The target is a phage portal protein.

Target sequence: MTIIERIADELARLFPDATIYTENQADGFQEPSFFIEKIDTSEAPEMFDRQYRKYAYQVIYFPDPDNPKTDMERVEDYLLSGLLELKNFAPLRHIQVTQQEDNTLIYQFEVWGRFYPDKKDEIKLNNEEVKGNIK

Starting minibinder sequence: MSLKEILKMMVFQGDEMLYQPEGQGDLTPEQVAEYKEDRAMLKKAVQENKALVKEFAEKGPEAEGLDKNDSEIKEVYKFFKKHPEIVDFFLN

Predicted structure:
Amino acid sequence: MTIIERIADELARLFPDATIYTENQADGFQEPSFFIEKIDTSEAPEMFDRQYRKYAYQVIYFPDPDNPKTDMERVEDYLLSGLLELKNFAPLRHIQVTQQEDNTLIYQFEVWGRFYPDKKDEIKLNNEEVKGNIK
Amino acid sequence: MSLKEILKMMVFQGDEMLYQPEGQGDLTPEQVAEYKEDRAMLKKAVQENKALVKEFAEKGPEAEGLDKNDSEIKEVYKFFKKHPEIVDFFLN
């Protein structure tokens, strides 16, 4: 299970009726909806030929257009109370929340983990391909 | 390894111990064996720096040789306070 899939599962638990996108939408995002996006990967020090990485992700919320600020405040509170870890995988670290002028909510965080290099096509990375399994 | 690197590694390996114990998470048996070997070597590094690690556990970012405004060190201290059992494992 990839990191994006784990984030989507936590969002679906917190918001059972939400639309969750894991890929950019050429025709625009439904409102309201979530979009999960990887930002970057940075390397931490190596130990014993093992690489430790910090994976940065963000959850973008596009609010209800009728009451965007009230809706963003509600969703922010739910995320800060309930999206704190990926079950059976890792805690979220360096959580930062921002409400943008364009009426989007950004919930940004890091997941820290070990990368296991593999010569085979079956590499288990925390950010392996995720297909949108919502609606 | 510097003190900061040792402290950060205690968090990375502590997370594995807490969130991906054997029979849980996505690790293969071979990967579990590898991280257990790494754990033993980190424990040795902690033992060789025991006084400094103990000082950090008590003083946090204010400990000697650390930048008290370093956000990574602050995260490590939060981990130490939340999971003293992991800290005790590496110290003993």

However plausible they look, the structures and binding effects described here are all computed, not measured.

The first variant combines F12M, E16R and D26I and, by the model, is far less likely to bind than the starting design, which serves as the reference. Binder Phe12 originally rests against target Ala44, Tyr52, Trp112 and Gly113, while Glu16 and Asp26 form salt bridges with target Arg114 and Arg6, respectively. The variant cannot be placed reliably. Losing both charge pairs may contribute, but the three effects cannot be separated.

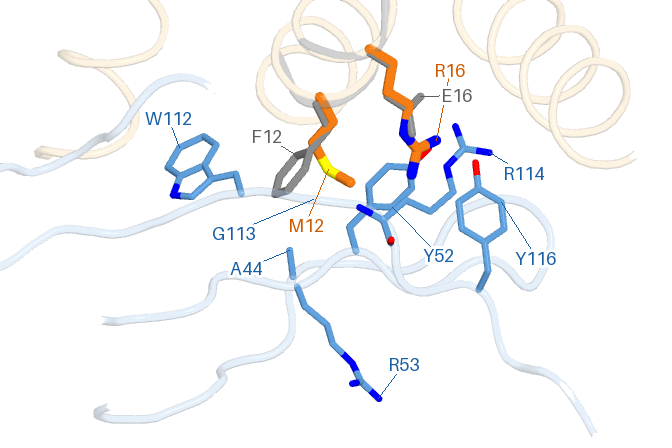
F12M and E16R laid onto the reference pose near target Tyr52, Trp112 and Arg114, with old side chains gray, new ones orange and target residues blue. Here and below, any dashes link polar atoms that lie close in one sampled model; some don't hold up in repeat predictions, and the text doesn't count them.

F79M is predicted to destabilize the complex severely. Phe79, in binder helix 3, only grazes target Arg93, yet methionine leaves no dependable binding pose. The contacts do not explain this; the ring may support the binder's own fold.

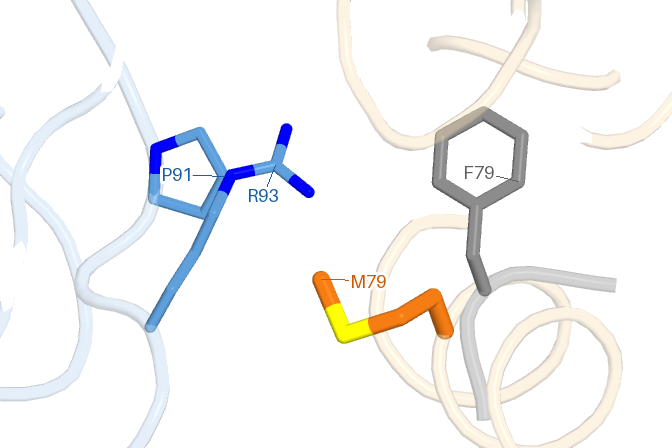
F79M beside target Pro91 and Arg93.

With Q13W, the design underperforms badly in silico. Gln13, in binder helix 1, makes marginal contact with target Tyr52, and the tryptophan variant finds no convincing placement. There may be too little room for an indole ring.

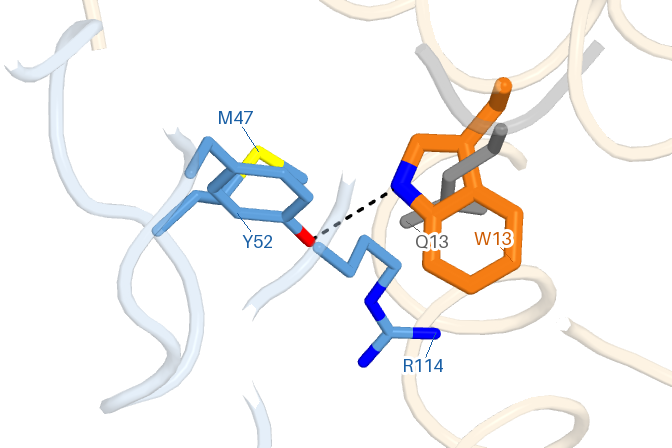
Q13W with target Met47, Tyr52 and Arg114.

E72D improves the modelled interface and becomes the reference. In binder helix 3, aspartate keeps glutamate's salt bridge to target Lys54 and adds a hydrogen bond to His94 and packing against Trp112. Binder Glu75 also gains contacts with target Arg93 and the His94 backbone. The shorter acid seems to let this helix sit more snugly, despite approaching the like charge of target Glu110.

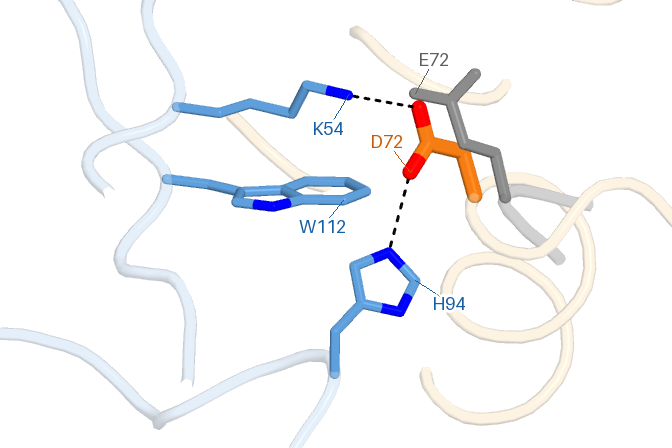
E72D among target Lys54, His94 and Trp112.

Together, E5D, F12M and M41Q leave predicted stability about the same and are not kept. Binder positions 5 and 41 still touch target Pro45 and Phe48, respectively. Binder Met12 retains target Tyr52 and Trp112 but gives up Ala44, Arg53 and Gly113. Methionine is tolerable in this setting, which suggests that F12M alone does not account for the first variant's result.

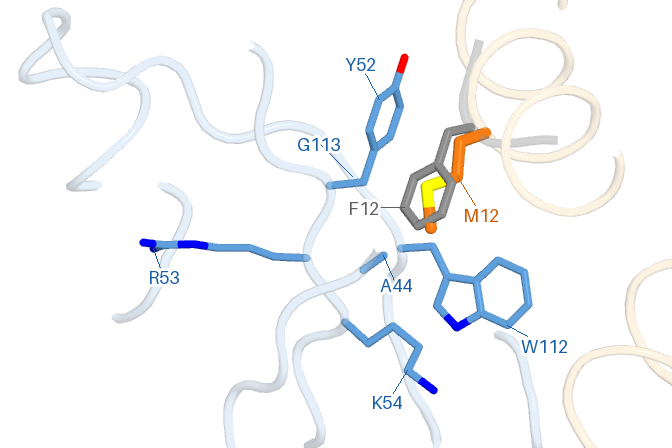
F12M with target Ala44, Tyr52, Arg53 and Trp112.

The K8I variant outperforms the reference in silico and takes its place. Lys8, in binder helix 1, sits near the positive charge of target Lys54, whereas isoleucine just brushes target Trp112. With so little new packing at this position, relief of repulsion is the likelier explanation.

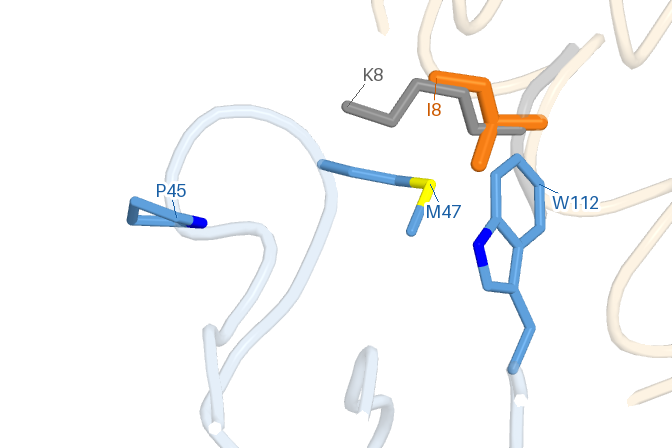
K8I near target Pro45, Met47 and Trp112.

Under E75K, the modelled interface deteriorates sharply. Lysine in binder helix 3 still hydrogen-bonds to target His94 and reaches Trp112, but glutamate's salt bridge to Arg93 is gone. Binder Asp72 also loses its hold on target His94 and Trp112, so reversing the charge appears to unsettle the whole patch.

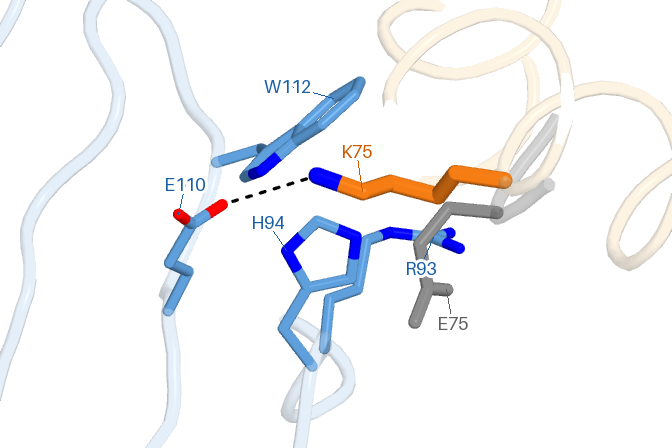
E75K with target Arg93, His94, Glu110 and Trp112.

E5D alone makes no appreciable difference in silico, and the reference stands. Glu5, in binder helix 1, has no consistent partner, while aspartate touches target Pro45. This peripheral contact apparently adds little.

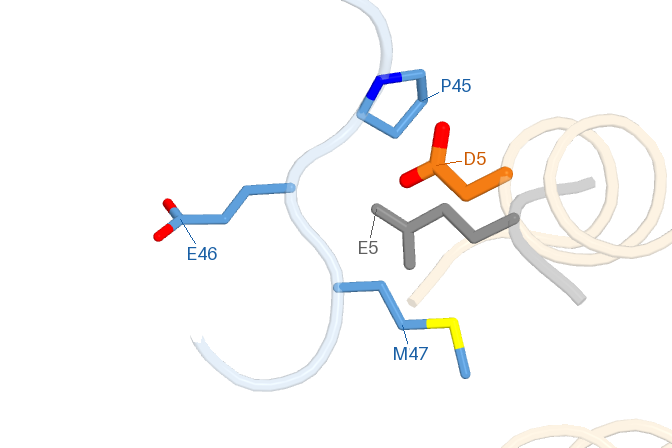
E5D beside target Pro45, Glu46 and Met47.

By the model, M9L is about as likely to bind as the reference and is not adopted. Leucine in binder helix 1 covers target Met47 and Tyr52, as methionine does. A new hydrogen bond from binder Gln13 to target Tyr52 brings no evident benefit.

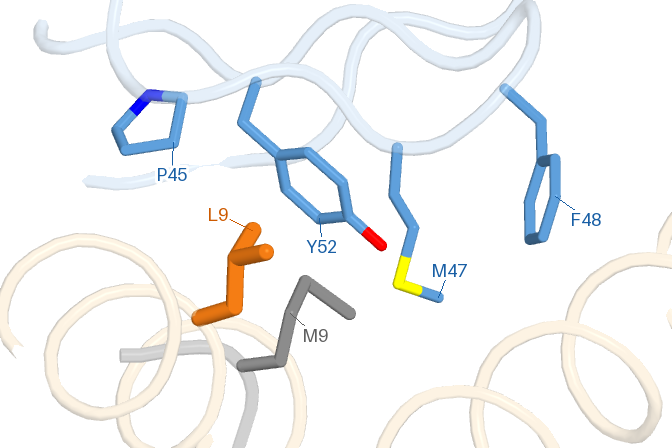
M9L against target Pro45, Met47, Phe48 and Tyr52.

M9I also performs on a par with the reference in silico and is set aside. Isoleucine meets the same target pair, Met47 and Tyr52, suggesting that this site accepts medium-sized hydrophobic side chains of several shapes.

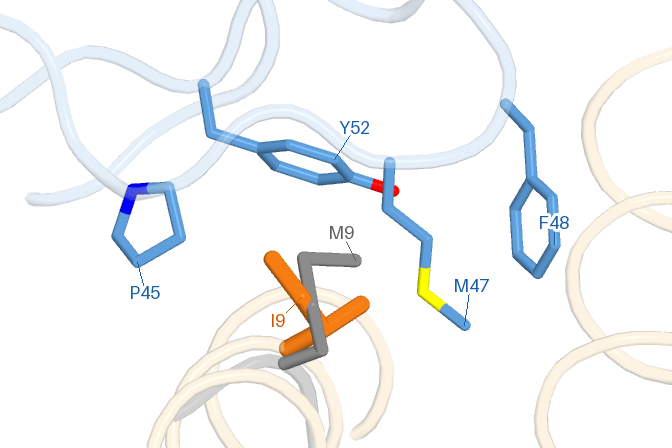
M9I with target Pro45, Met47, Phe48 and Tyr52.

The combination of E16Y, Y35L and E75S is predicted to destabilize the complex. Binder Tyr16 keeps contact with target Arg114 and adds a hydrogen bond to its backbone, while Leu35 in helix 2 loses most of tyrosine's packing on that arginine. The salt bridge to Arg114 passes from binder Asp38 to Glu34. Binder Ser75 hydrogen-bonds to target His94 but cannot pair with the charge of Arg93. That loss echoes E75K, although no single replacement can be blamed.

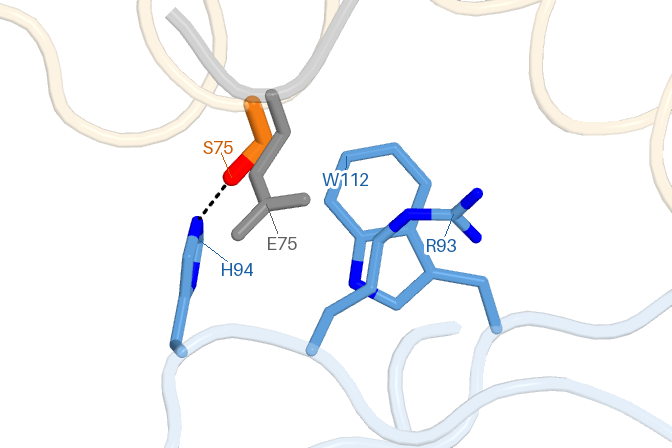
E75S near target Arg93, His94 and Trp112.

With I8L, the modelled interface is neither better nor worse, so Ile8 stays. Leucine lies more fully against target Pro45 and Trp112 to no advantage, consistent with the idea that removing lysine's charge is what counts at binder position 8.

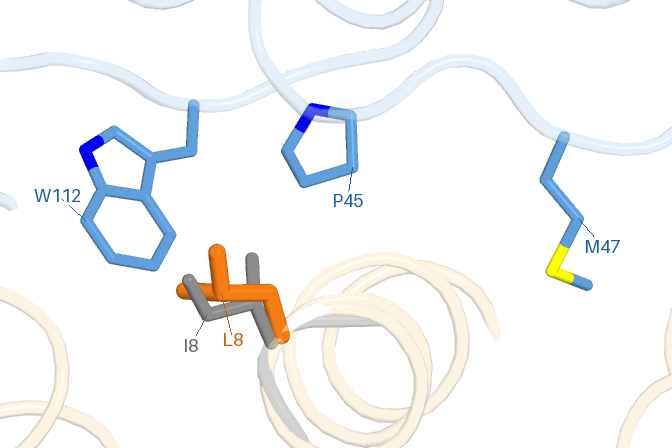
I8L among target Pro45, Met47 and Trp112.

D15V makes the design much less likely to bind, by the model. Asp15, in binder helix 1, touches target Pro91 and forms a salt bridge with Arg93. Valine contacts target Ala90 and Pro91, but the bridge disappears and the binder shifts. Nonpolar contact seems a poor substitute for a charge pair that may hold the helix in register.

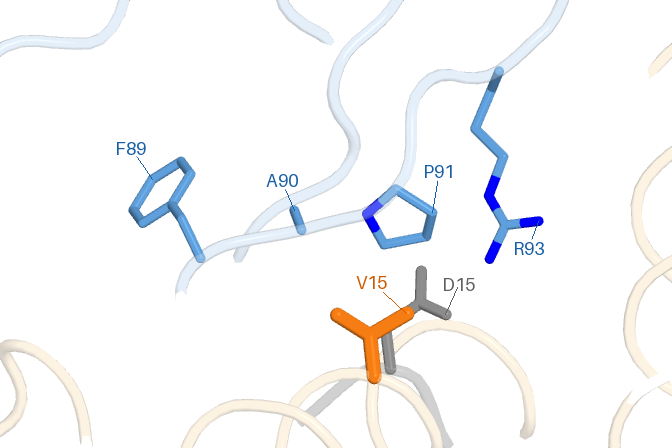
D15V beside target Phe89, Ala90, Pro91 and Arg93.

M1Y has essentially no effect on predicted stability and is not retained. The binder's terminal methionine lacks a persistent contact in the reference. Tyrosine lies against target Met47 and Phe48 and hydrogen-bonds to the Phe48 backbone, but ordering a loose chain end may cost as much as these contacts return.

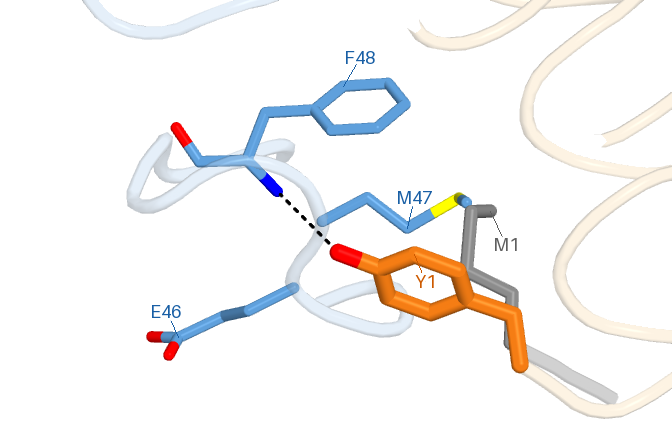
M1Y near target Glu46, Met47 and Phe48.

The D72Q variant underperforms by a wide margin in silico. Glutamine only skims target Lys54 and His94, giving up aspartate's salt bridge, hydrogen bond and packing on Trp112. Any relief of repulsion from target Glu110 appears too small to compensate.

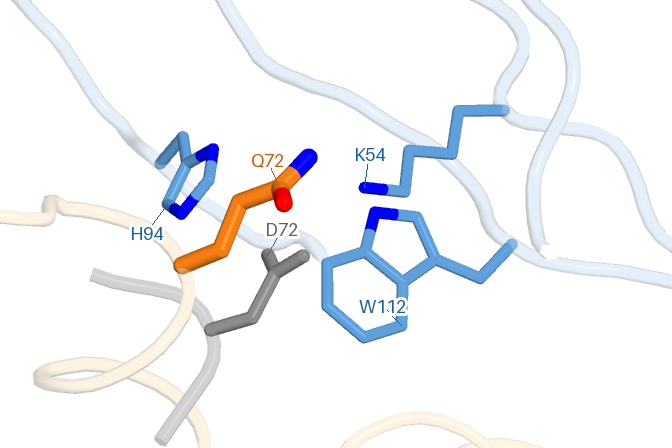
D72Q with target Lys54, His94 and Trp112.

E5D, M9L and E16L together are predicted to stabilize the complex, and all three enter the reference. Binder Asp5 touches target Pro45, Leu9 extends from target Met47 and Tyr52 to Pro45 and Phe48, and Leu16 lies against target Arg114 as glutamate did. Binder Gln13 and Asp38 gain hydrogen bonds to target Tyr52, and binder Glu34 gains a salt bridge to Arg114. Since E5D and M9L are each neutral alone, the gain may come from E16L or from the combination; E16L is not tested by itself.

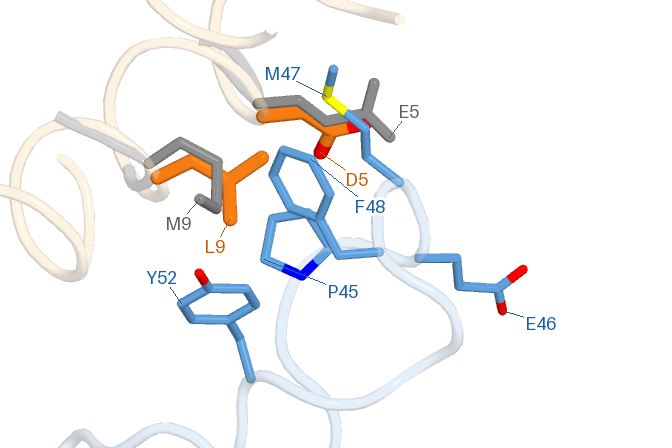
M9L and E5D beside target Pro45, Met47, Phe48 and Tyr52.

With D26G, the modelled interface deteriorates, and the reference is kept. Asp26, in the loop between binder helices 1 and 2, forms a salt bridge with target Arg6, whereas glycine has no lasting contact. Binder Leu16 also slips off target Arg114. Both the missing charge and a more flexible loop could contribute.

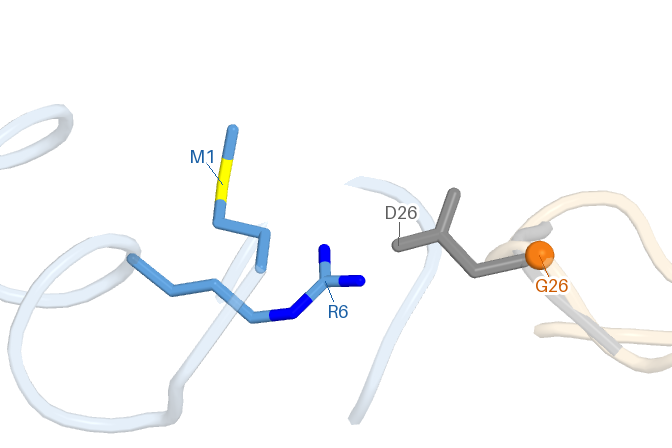
D26G near target Met1 and Arg6.

The best design carries E5D, K8I, M9L, E16L and E72D. It far outperforms the start in silico, and its interface is predicted with confidence.

Final sequence: MSLKDILILMVFQGDLMLYQPEGQGDLTPEQVAEYKEDRAMLKKAVQENKALVKEFAEKGPEAEGLDKNDSDIKEVYKFFKKHPEIVDFFLN

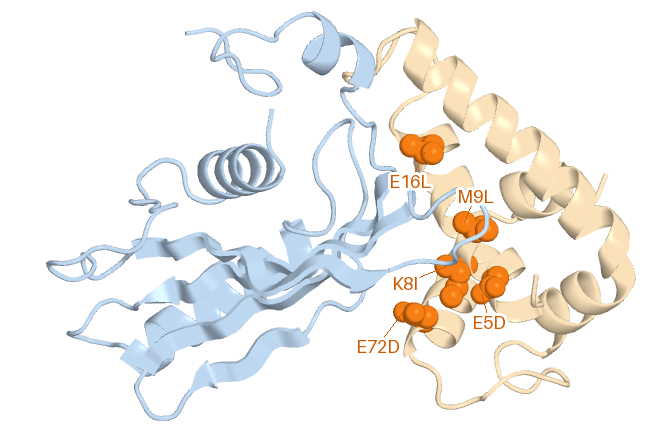
The whole final complex, with the target pale blue, the binder pale orange and side chains that differ from the start as orange spheres.

The predictions favor a binder that lays hydrophobic side chains over target Pro45, Met47, Tyr52 and Trp112 and meets the surrounding basic residues with acids. Binder Asp15 and Glu75 pair with target Arg93, Asp26 with target Arg6, and Asp72 with target Lys54. At position 72, aspartate is preferred to glutamate and strongly preferred to glutamine.

Along binder helix 1, the model favors isoleucine or leucine at position 8 and accepts methionine, leucine or isoleucine at 9. Phe12 spans target Tyr52 and Trp112, though methionine is tolerated in one combination. Leucine is compatible with position 16 when binder Glu34 and Asp38 pair with target Arg114. Binder Tyr19 contacts the target loop at Glu85 and Phe89 to Pro91, but is never varied.

The predictions argue against lysine at binder positions 8 and 75, tryptophan at 13, methionine in place of Phe79, and removal of the acids at 15, 26, 72 or 75. Extra contacts at the binder's amino terminus bring little predicted benefit on their own.